# Reading a minibinder's interface with a flavin reductase-like protein

The target is a flavin reductase-like domain-containing protein from Actinophytocola, and the sequence used here may be one domain of it.

Target sequence: MTHWPTGVAVVTTADRDGWWWGFTASAVSEVSARPPLVSVCVDRDAHCRSVFTAADAYAVHVLRAGQEELADRFTRDSANDFEGLPVSWGFEDVPLLDDVAVRLECRSVRSMPAGDHVILLGEVVRARTGPHEPLVYLEQGFRRLARPDTLPRAS

The starting design, an 86-residue minibinder: SVERKVIELDMKPSAEEYEDVVASAIITIEQPEGASPGEEVEVELKVELNVNGKEFEFEASGEMSLGEAMKKAKKFIEEVVAEEAQ

Structure prediction before any mutation:
């Protein structure tokens, strides 16, 4: 799978007590257009897994180029991942991050065990897109898409 | 021994619901180090809120979880923003 390019997303929610949780995911998949459904996967052994499988709502943030540090932040399975970040409230009080390539606010539909991960299926209730290029993950490293106006000219 | 730590969060309440409102808040939570998010511990909460240039403060202390502290902060912020938007 190291030759499989993916987007990079940060998935966020609030737990039953109101505290914020998040994790970094290597893929968001469009599952359906009508109704609008997406899927993301959380590691079965992640400390946040039980929070996300119990959550009624969550937000999916497809990261833009240049947000590598944000992606790394949410791999740490820490209760303080949000310290210092500008955050707002979303659908069902889910914490939202700004300045991302795509932000999807989702109502939980179901979760499904799948080997060493759990698939979270969500219905998109709000979507916001920005003008930014997406952050790409390939060969265990972060990449960005080349832009024609930034490529060296061959001739 | 258990030391106390300070968690500082930066909030930007959504302006999409309220035209012409610019708001930002700093939420400061002081609690014993090592407390889990759901554990009720002795918390000191401070919220510093700016709405359209006006400053507001809220403080609370007592036994609560991080989640309960966050709910109190959110309630204060939302009430002030709504009132200032009218």
């Amino acid at each position: 799978m190291t030759h499989w390019p993916t987007g990079v997303a940060v998935v966020t929610t609030a737990d039953r007590d109101g505290w914020w949780w998040g994790f970094t995911a290597s893929a968001v998949s469009e599952v359906s257009a009508r109704p609008p459904l997406v899927s993301v996967c959380v590691d079965r052994d992640a400390h946040c897994r039980s929070v996300f499988t119990a959550a009624d709502a969550y937000a999916v943030h497809v990261l833009r180029a240049g947000q590598e540090e944000l992606a790394d932040r949410f791999t740490r399975d820490s209760a303080n991942d949000f310290e210092g970040l500008p955050v707002s409230w979303g659908f069902e009080d889910v914490p939202l991050l700004d300045d991302v390539a795509v932000r999807l606010e989702c109502r939980s539909v179901r979760s499904m065990p799948a080997g060493d991960h759990v698939i979270l299926l969500g219905e998109v209730v709000r979507a916001r897109t920005g003008p930014h290029e997406p952050l790409v993950y390939l060969e265990q490293g972060f990449r960005r898409l080349a832009r024609p106006d930034t490529l060296p000219r061959a001739s | 021994s258990v030391e106390r730590k300070v968690i500082e969060l930066d909030m930007k309440p959504s302006a999409e619901e309220y035209e012409d409102v610019v708001a930002s808040a700093i939420i400061t939570i002081e609690q014993p180090e090592g407390a889990s998010p759901g554990e009720e511990v002795e918390v000191e909460l401070k919220v510093e809120l700016n709405v359209n240039g006006k400053e507001f403060e809220f403080e609370a202390s007592g036994e609560m979880s991080l989640g309960e502290a966050m709910k109190k902060a959110k309630k204060f912020i939302e009430e002030v923003v709504a009132e200032e938007a009218q």

The site is made of strands and loops, mainly target residues Arg16 to Trp21 and Ala79 to Trp89, together with Asp93 and Arg128. All structures and effects on binding described here come from computation rather than experiment. Each variant is made from, and compared with, the best design so far, called the template.

## Around the target's Trp89

Binder Pro13 sits in a loop and rests against target Trp89. What does Pro13→Asn do?

It brings a predicted loss, and the binder can no longer be placed reliably on the target. Proline may both shape the loop and offer a nonpolar surface to the tryptophan, jobs that a flexible, polar asparagine would do less well.

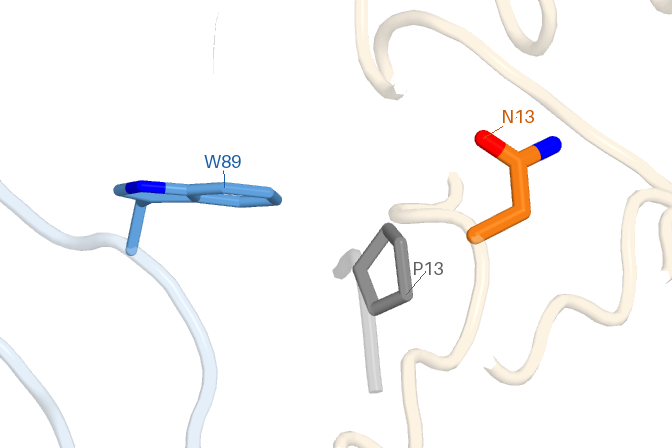
Pro13→Asn beside target Trp89, with the variant laid onto the template's pose, the old side chain in gray, the new in orange and the target in blue. The close-ups each come from a single predicted structure, whose polar contacts are dashed; a bond that most other predictions lack is treated as absent in the text.

On the binder's helix, Glu78 lies near target Asp93, another negative charge. How does Glu78→Leu fare?

The result is a predicted loss, with no dependable model of the complex. Removing a repulsion is evidently not enough, which suggests that glutamate supplies something, perhaps a polar interaction, that leucine cannot.

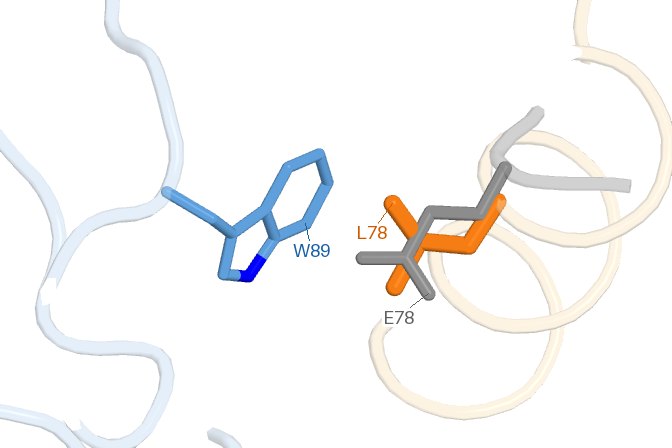
Glu78→Leu with target Trp89.

Its neighbor on the helix, Ile77, leans on target Trp89. What follows from Ile77→Tyr?

Predicted binding is essentially unchanged, so the template stays. Tyrosine still meets Trp89, and binder Pro37 picks up a contact with target Ala79. Either side chain seems to give the tryptophan adequate nonpolar surface.

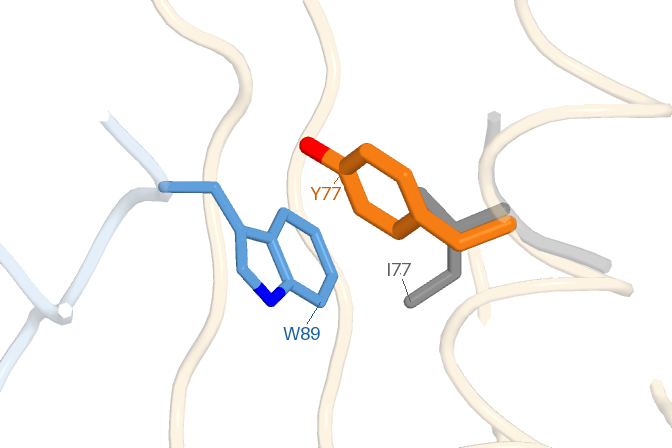
Ile77→Tyr with target Trp89.

## The helix beside target Asp17 to Trp19

Binder Glu68 only grazes target Asp17. What happens when Glu68→Asp shortens it?

The prediction hardly moves. Aspartate keeps both the marginal contact and the negative charge, so the target probably meets much the same chemistry.

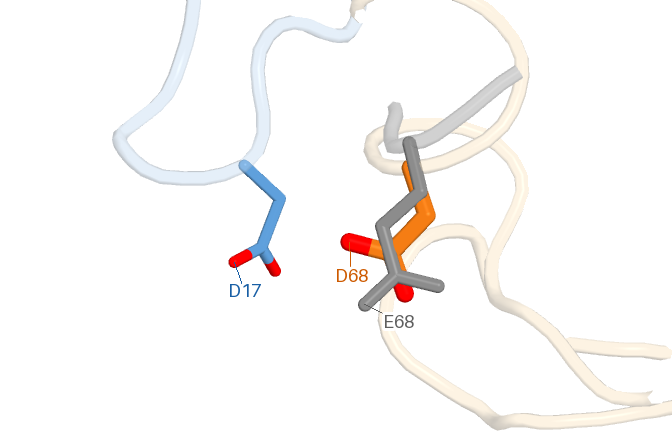
Glu68→Asp near target Asp17.

Binder Gly67 lightly brushes target Asp17, Gly18 and Trp19. What is the effect of Gly67→Ser?

A loss is predicted, and the binding arrangement becomes uncertain. The helix may pass too close to the target here to accommodate even a small side chain.

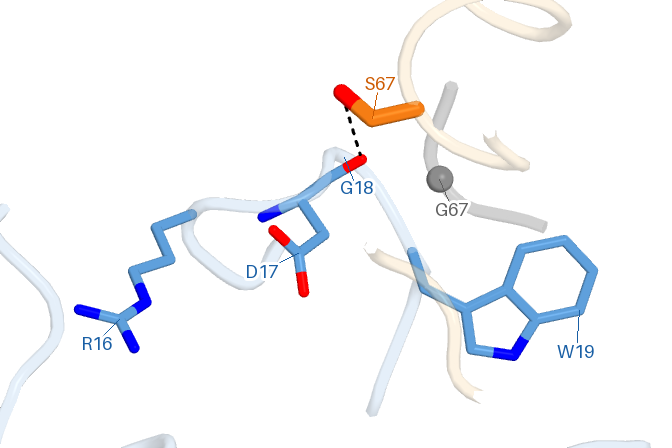
Gly67→Ser with target Arg16, Asp17, Gly18 and Trp19.

Leu66, at the start of the binder's helix, lies against target Trp19. How does Leu66→Lys compare?

This mutation gives a predicted gain and enters the template. Lysine keeps the Trp19 contact, so the contacts alone do not explain the difference. Plausibly its carbon chain covers the ring while its positive tip suits an aromatic, rather acidic site.

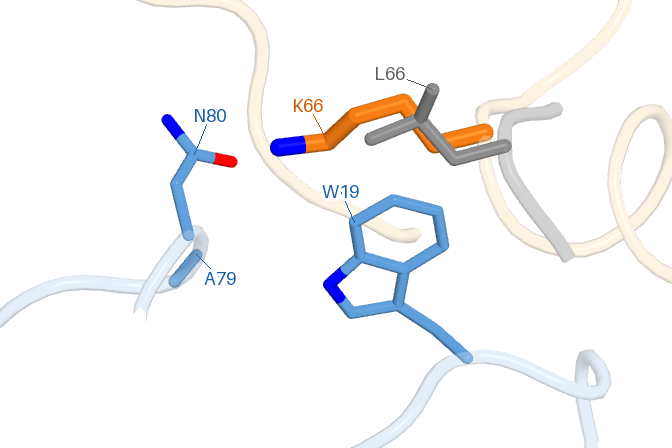
Leu66→Lys with target Trp19, Ala79 and Asn80.

## The binder's first strand

Binder Asp10 forms a backbone-to-backbone hydrogen bond with target Val87. What comes of Asp10→His?

Predicted binding stays level, and the mutation is not kept. Histidine retains the bond and touches target Gly84. Elsewhere, binder Ile7 reaches target Glu83, while binder Glu78 gives up the hydrogen bond and packing it has with target Trp89 in the current template. These changes may offset one another, and a backbone bond can tolerate different side chains.

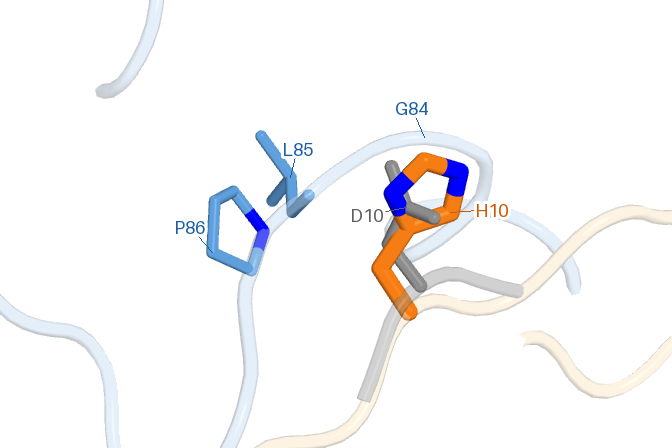
Asp10→His with target Gly84, Leu85 and Pro86.

Binder Leu9 nestles against target Trp19 and Phe82. Does Leu9→Met make a difference?

No appreciable change is predicted. Methionine keeps Trp19 but lets go of Phe82, and binder Lys66 gains a hydrogen bond to target Asn80. The trade appears even, and leucine remains.

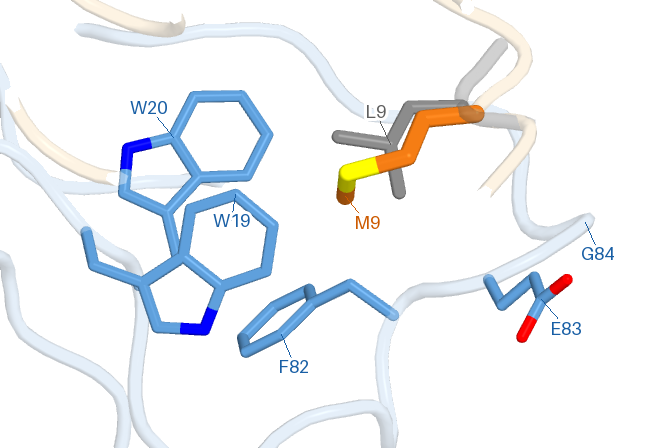
Leu9→Met with target Trp19, Trp20, Phe82, Glu83 and Gly84.

## Near target Asp17, Asn80 and Phe82

Binder Ser36, in a loop, has no lasting target contact, while Glu68 on the helix skims target Asp17. What does Ser36→Glu/Glu68→Gln produce?

The pair produces a large predicted gain, and both mutations join Lys66 in the template. Glu36 still has no stable partner and Gln68 still only skims Asp17, but binder Ser65 and the backbone of Gly67 now hydrogen-bond to that aspartate. Removing a negative charge may let the helix settle against Asp17, although neither mutation is tested alone and the credit cannot be divided.

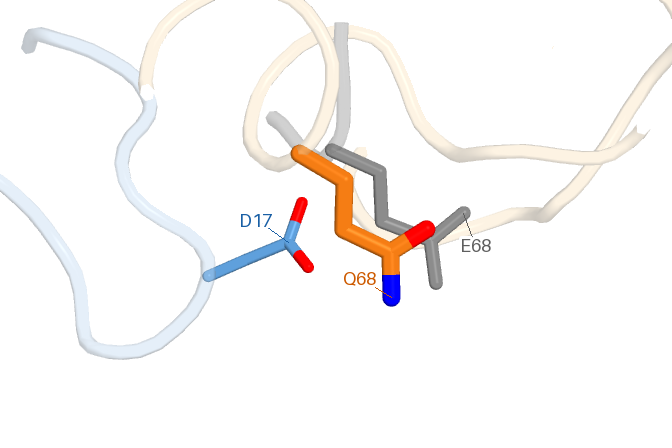
Glu68→Gln beside target Asp17.

Lys5, on the binder's first strand, just reaches target Asn80. What happens with Lys5→Gly?

The variant is predicted to bind about as well as the template and is set aside. Glycine makes no persistent contact, and binder Lys74 stops packing against target Asp93. The Lys5 side chain seems to contribute little.

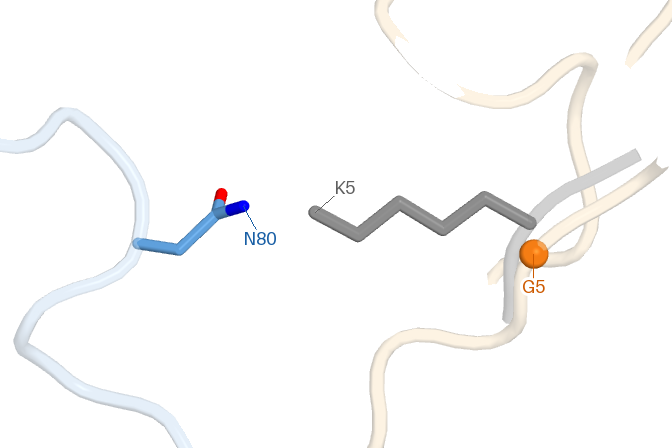
Lys5→Gly near target Asn80.

Binder Leu9 still touches target Trp19 and Phe82. How does the shorter, branched side chain of Leu9→Val fare?

The predicted effect is neutral, and leucine stays, yet the contacts rearrange. Val9 meets target Trp89, binder Ile7 meets Trp20, and binder Glu8 touches Gly84 and takes over the backbone bond to Val87 from Lys12. Binder Met11 leaves target Trp20, and Pro13 leaves Trp89. The strand appears to slide into a different but comparable pairing.

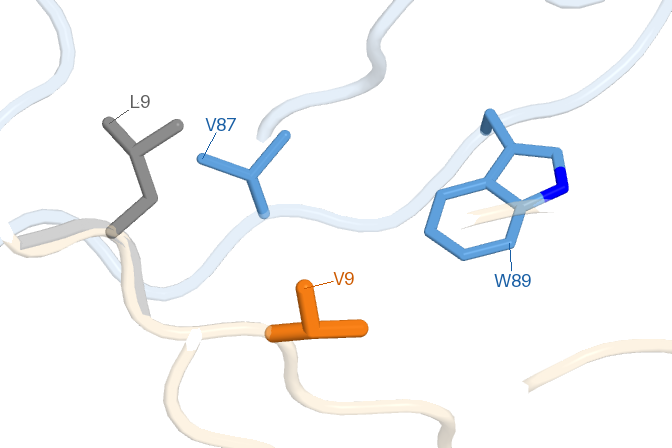
Leu9→Val with target Val87 and Trp89, the old binder laid onto the new pose.

## Along target Val87 to Asp93

In this template, binder Glu78 lies against target Trp89 and hydrogen-bonds to it, while remaining near Asp93. What does Glu78→Tyr do?

It causes a large predicted loss. Tyrosine touches Trp89 without the hydrogen bond. Binder Leu9 gains contact with target Trp20, but Ser65 and Gly67 lose their bonds to target Asp17, and Lys71 parts from target Gly18. The bulky ring may displace the helix, with effects that reach its other end.

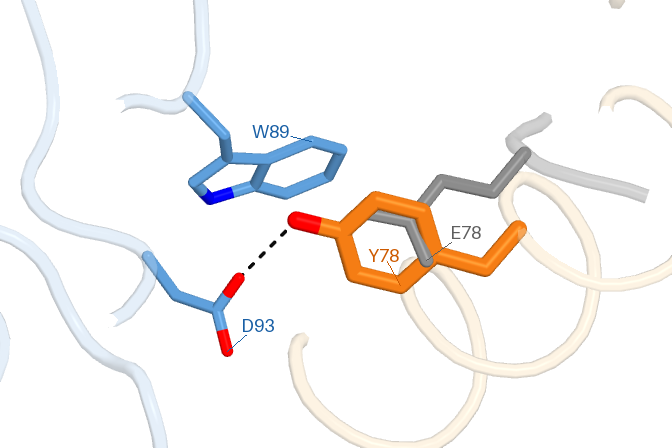
Glu78→Tyr with target Trp89 and Asp93.

Binder Lys12, in a loop, pairs its backbone with target Val87, and Gln68 brushes target Asp17. What is the outcome of Lys12→Leu/Gln68→Glu?

The predicted loss is large, and no trustworthy placement of the binder emerges. Restoring a negative charge near Asp17 could be responsible, as could removing a positive one from the loop. This variant cannot separate the two.

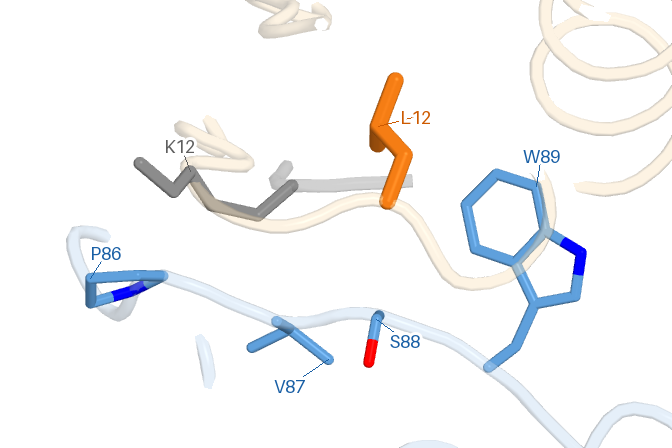
Lys12→Leu with target Pro86, Val87, Ser88 and Trp89, the variant laid onto the template's pose.

## Around the target's Trp19 and Trp20

Ile29, on the binder's second strand, presses against target Trp19. What follows from Ile29→Ser?

A predicted loss follows. Serine has no consistent hold on the target, and although binder Ile27 now reaches Trp19, Gly67 loses its backbone bond to target Asp17. A small polar group probably covers the ring less well than isoleucine.

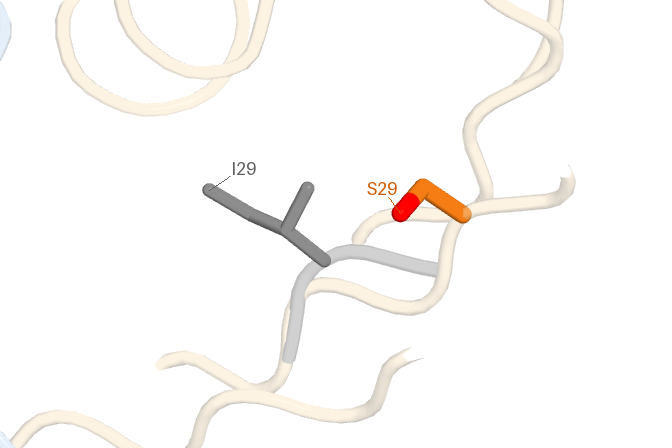
Ile29→Ser, with the old binder laid onto the new pose and no target residue near enough to draw.

At that same contact with target Trp19, how does Ile29→Phe compare with the template?

This too is a predicted loss. Phenylalanine makes only glancing contact with Trp19, and binder Leu9 loses touch with it as well. Taken with the serine result, this suggests that position 29 depends on shape as well as nonpolar character.

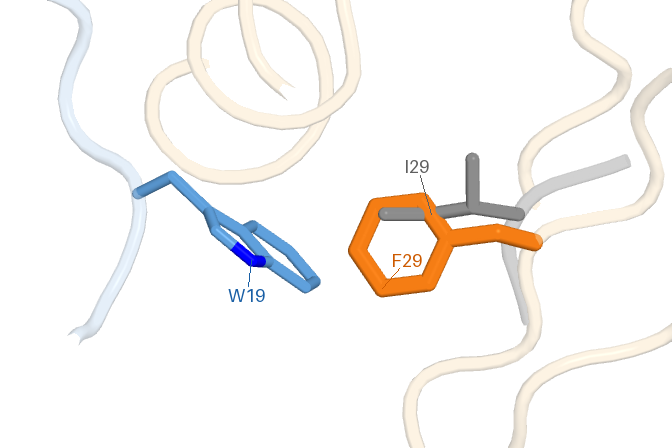
Ile29→Phe beside target Trp19.

From the binder's helix, Met70 contacts both Trp19 and Trp20 of the target. What does Met70→Asn bring?

It brings a predicted gain and is carried forward. Asparagine keeps both tryptophan contacts and adds a hydrogen bond to the backbone of target Gly18. Binder Asp10 also meets target Pro86, while Gly67 loses its bond to target Asp17. The amide likely helps by satisfying a backbone group beside the rings without sacrificing the packing.

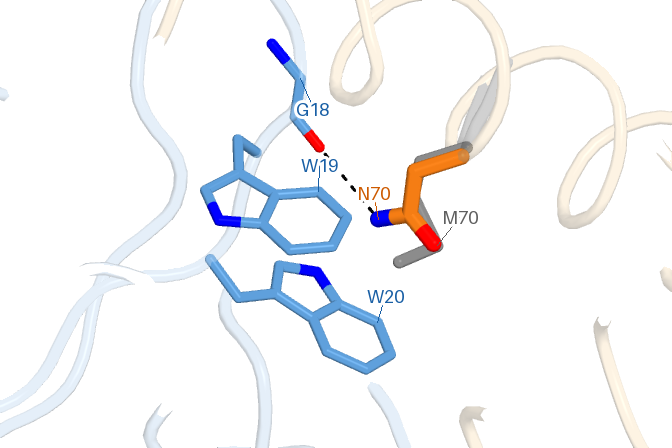
Met70→Asn with target Gly18, Trp19 and Trp20.

## At the target's Trp89 and Trp21

With Asn70 in place, binder Glu78 still touches and hydrogen-bonds to target Trp89, close to Asp93. How does Glu78→Trp turn out?

A large loss is predicted. The new ring contacts Trp89 but forms no hydrogen bond to it. Binder Lys12 and Lys71 separate from target Pro86 and Gly18, respectively, and Lys74 loses its bond to the backbone of target Asp93. Since leucine, tyrosine and tryptophan all fall short, the position seems to prefer glutamate's flexible, charged side chain to a more hydrophobic one. The bond to Trp89 may be only part of the reason, because the Asp10→His variant loses it at no net cost.

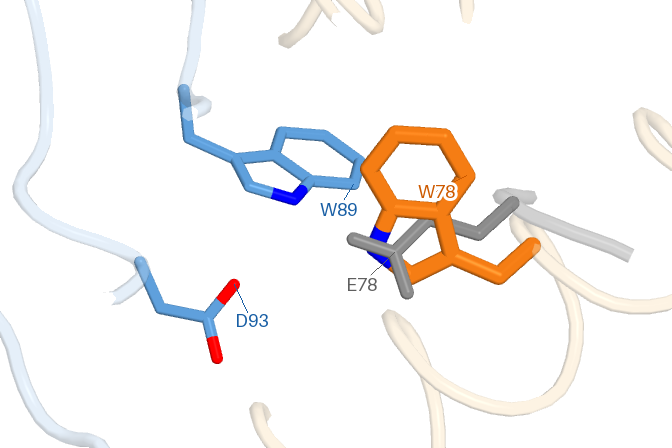
Glu78→Trp with target Trp89 and Asp93.

Pro37, in a binder loop, rests on target Trp21. What is the effect of Pro37→Tyr?

The outcome is a predicted loss, even though tyrosine reaches target Trp19, Trp21 and Ala79 and hydrogen-bonds to the Ala79 backbone. Binder Glu8 trades its backbone pairing with target Gly84 for a bond to Glu83, and Lys71 leaves target Gly18. Those shifts, or the loss of proline's rigidity, may outweigh the added contacts.

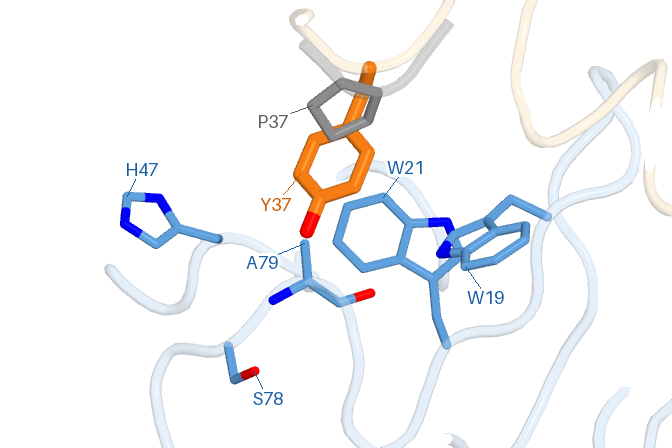
Pro37→Tyr with target Trp19, Trp21, His47, Ser78 and Ala79.

## The whole interface

The best design overall carries Ser36→Glu/Leu66→Lys/Glu68→Gln/Met70→Asn. It shows a large predicted gain over the start, and its interface is modelled with confidence.

Final sequence: SVERKVIELDMKPSAEEYEDVVASAIITIEQPEGAEPGEEVEVELKVELNVNGKEFEFEASGEMSKGQANKKAKKFIEEVVAEEAQ

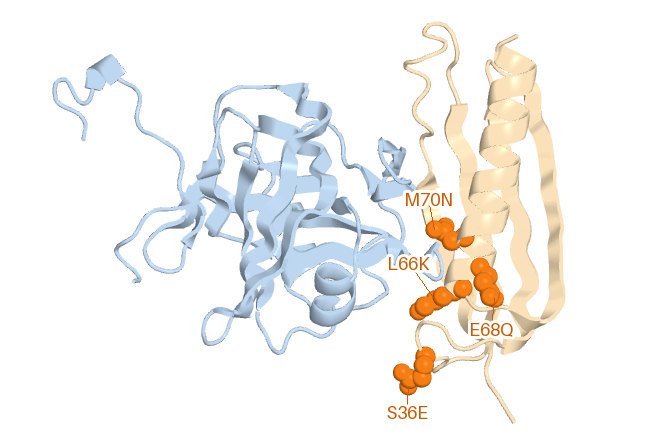
The final complex, with the target in pale blue, the binder in pale orange and the side chains that differ from the start as orange spheres.

The predictions favor a binder that covers the target's tryptophans with closely fitting side chains. Binder Leu9, Ile29, Lys66 and Asn70 surround Trp19, Met11 and Asn70 meet Trp20, and Pro37 meets Trp21. Target Trp89 is held by Met11, Pro13, Lys74, Ile77 and Glu78. Among the residues tried, the preferences are proline at 13 and 37, isoleucine at 29, lysine at 66 and glutamate at 78, while positions 5, 9, 10 and 77 are more forgiving.

Polar contacts frame this packing. The backbones of binder Glu8, Asp10 and Lys12 pair with target Gly84 and Val87, and binder Glu16 and Lys74 form salt bridges with target Arg128 and Asp93, respectively. Near target Asp17 and Gly18, the favored design has a hydrogen-bonding serine at 65, glycine at 67 and a small amide at 70. It also has neutral glutamine at 68, though that is supported only in combination with Glu36.

The predictions argue against serine in place of Gly67, a small polar or bulky aromatic residue at 29, and leucine or aromatic rings at 78. They also caution against assuming that an added contact or a removed like charge will help, since the rest of the interface can shift in response.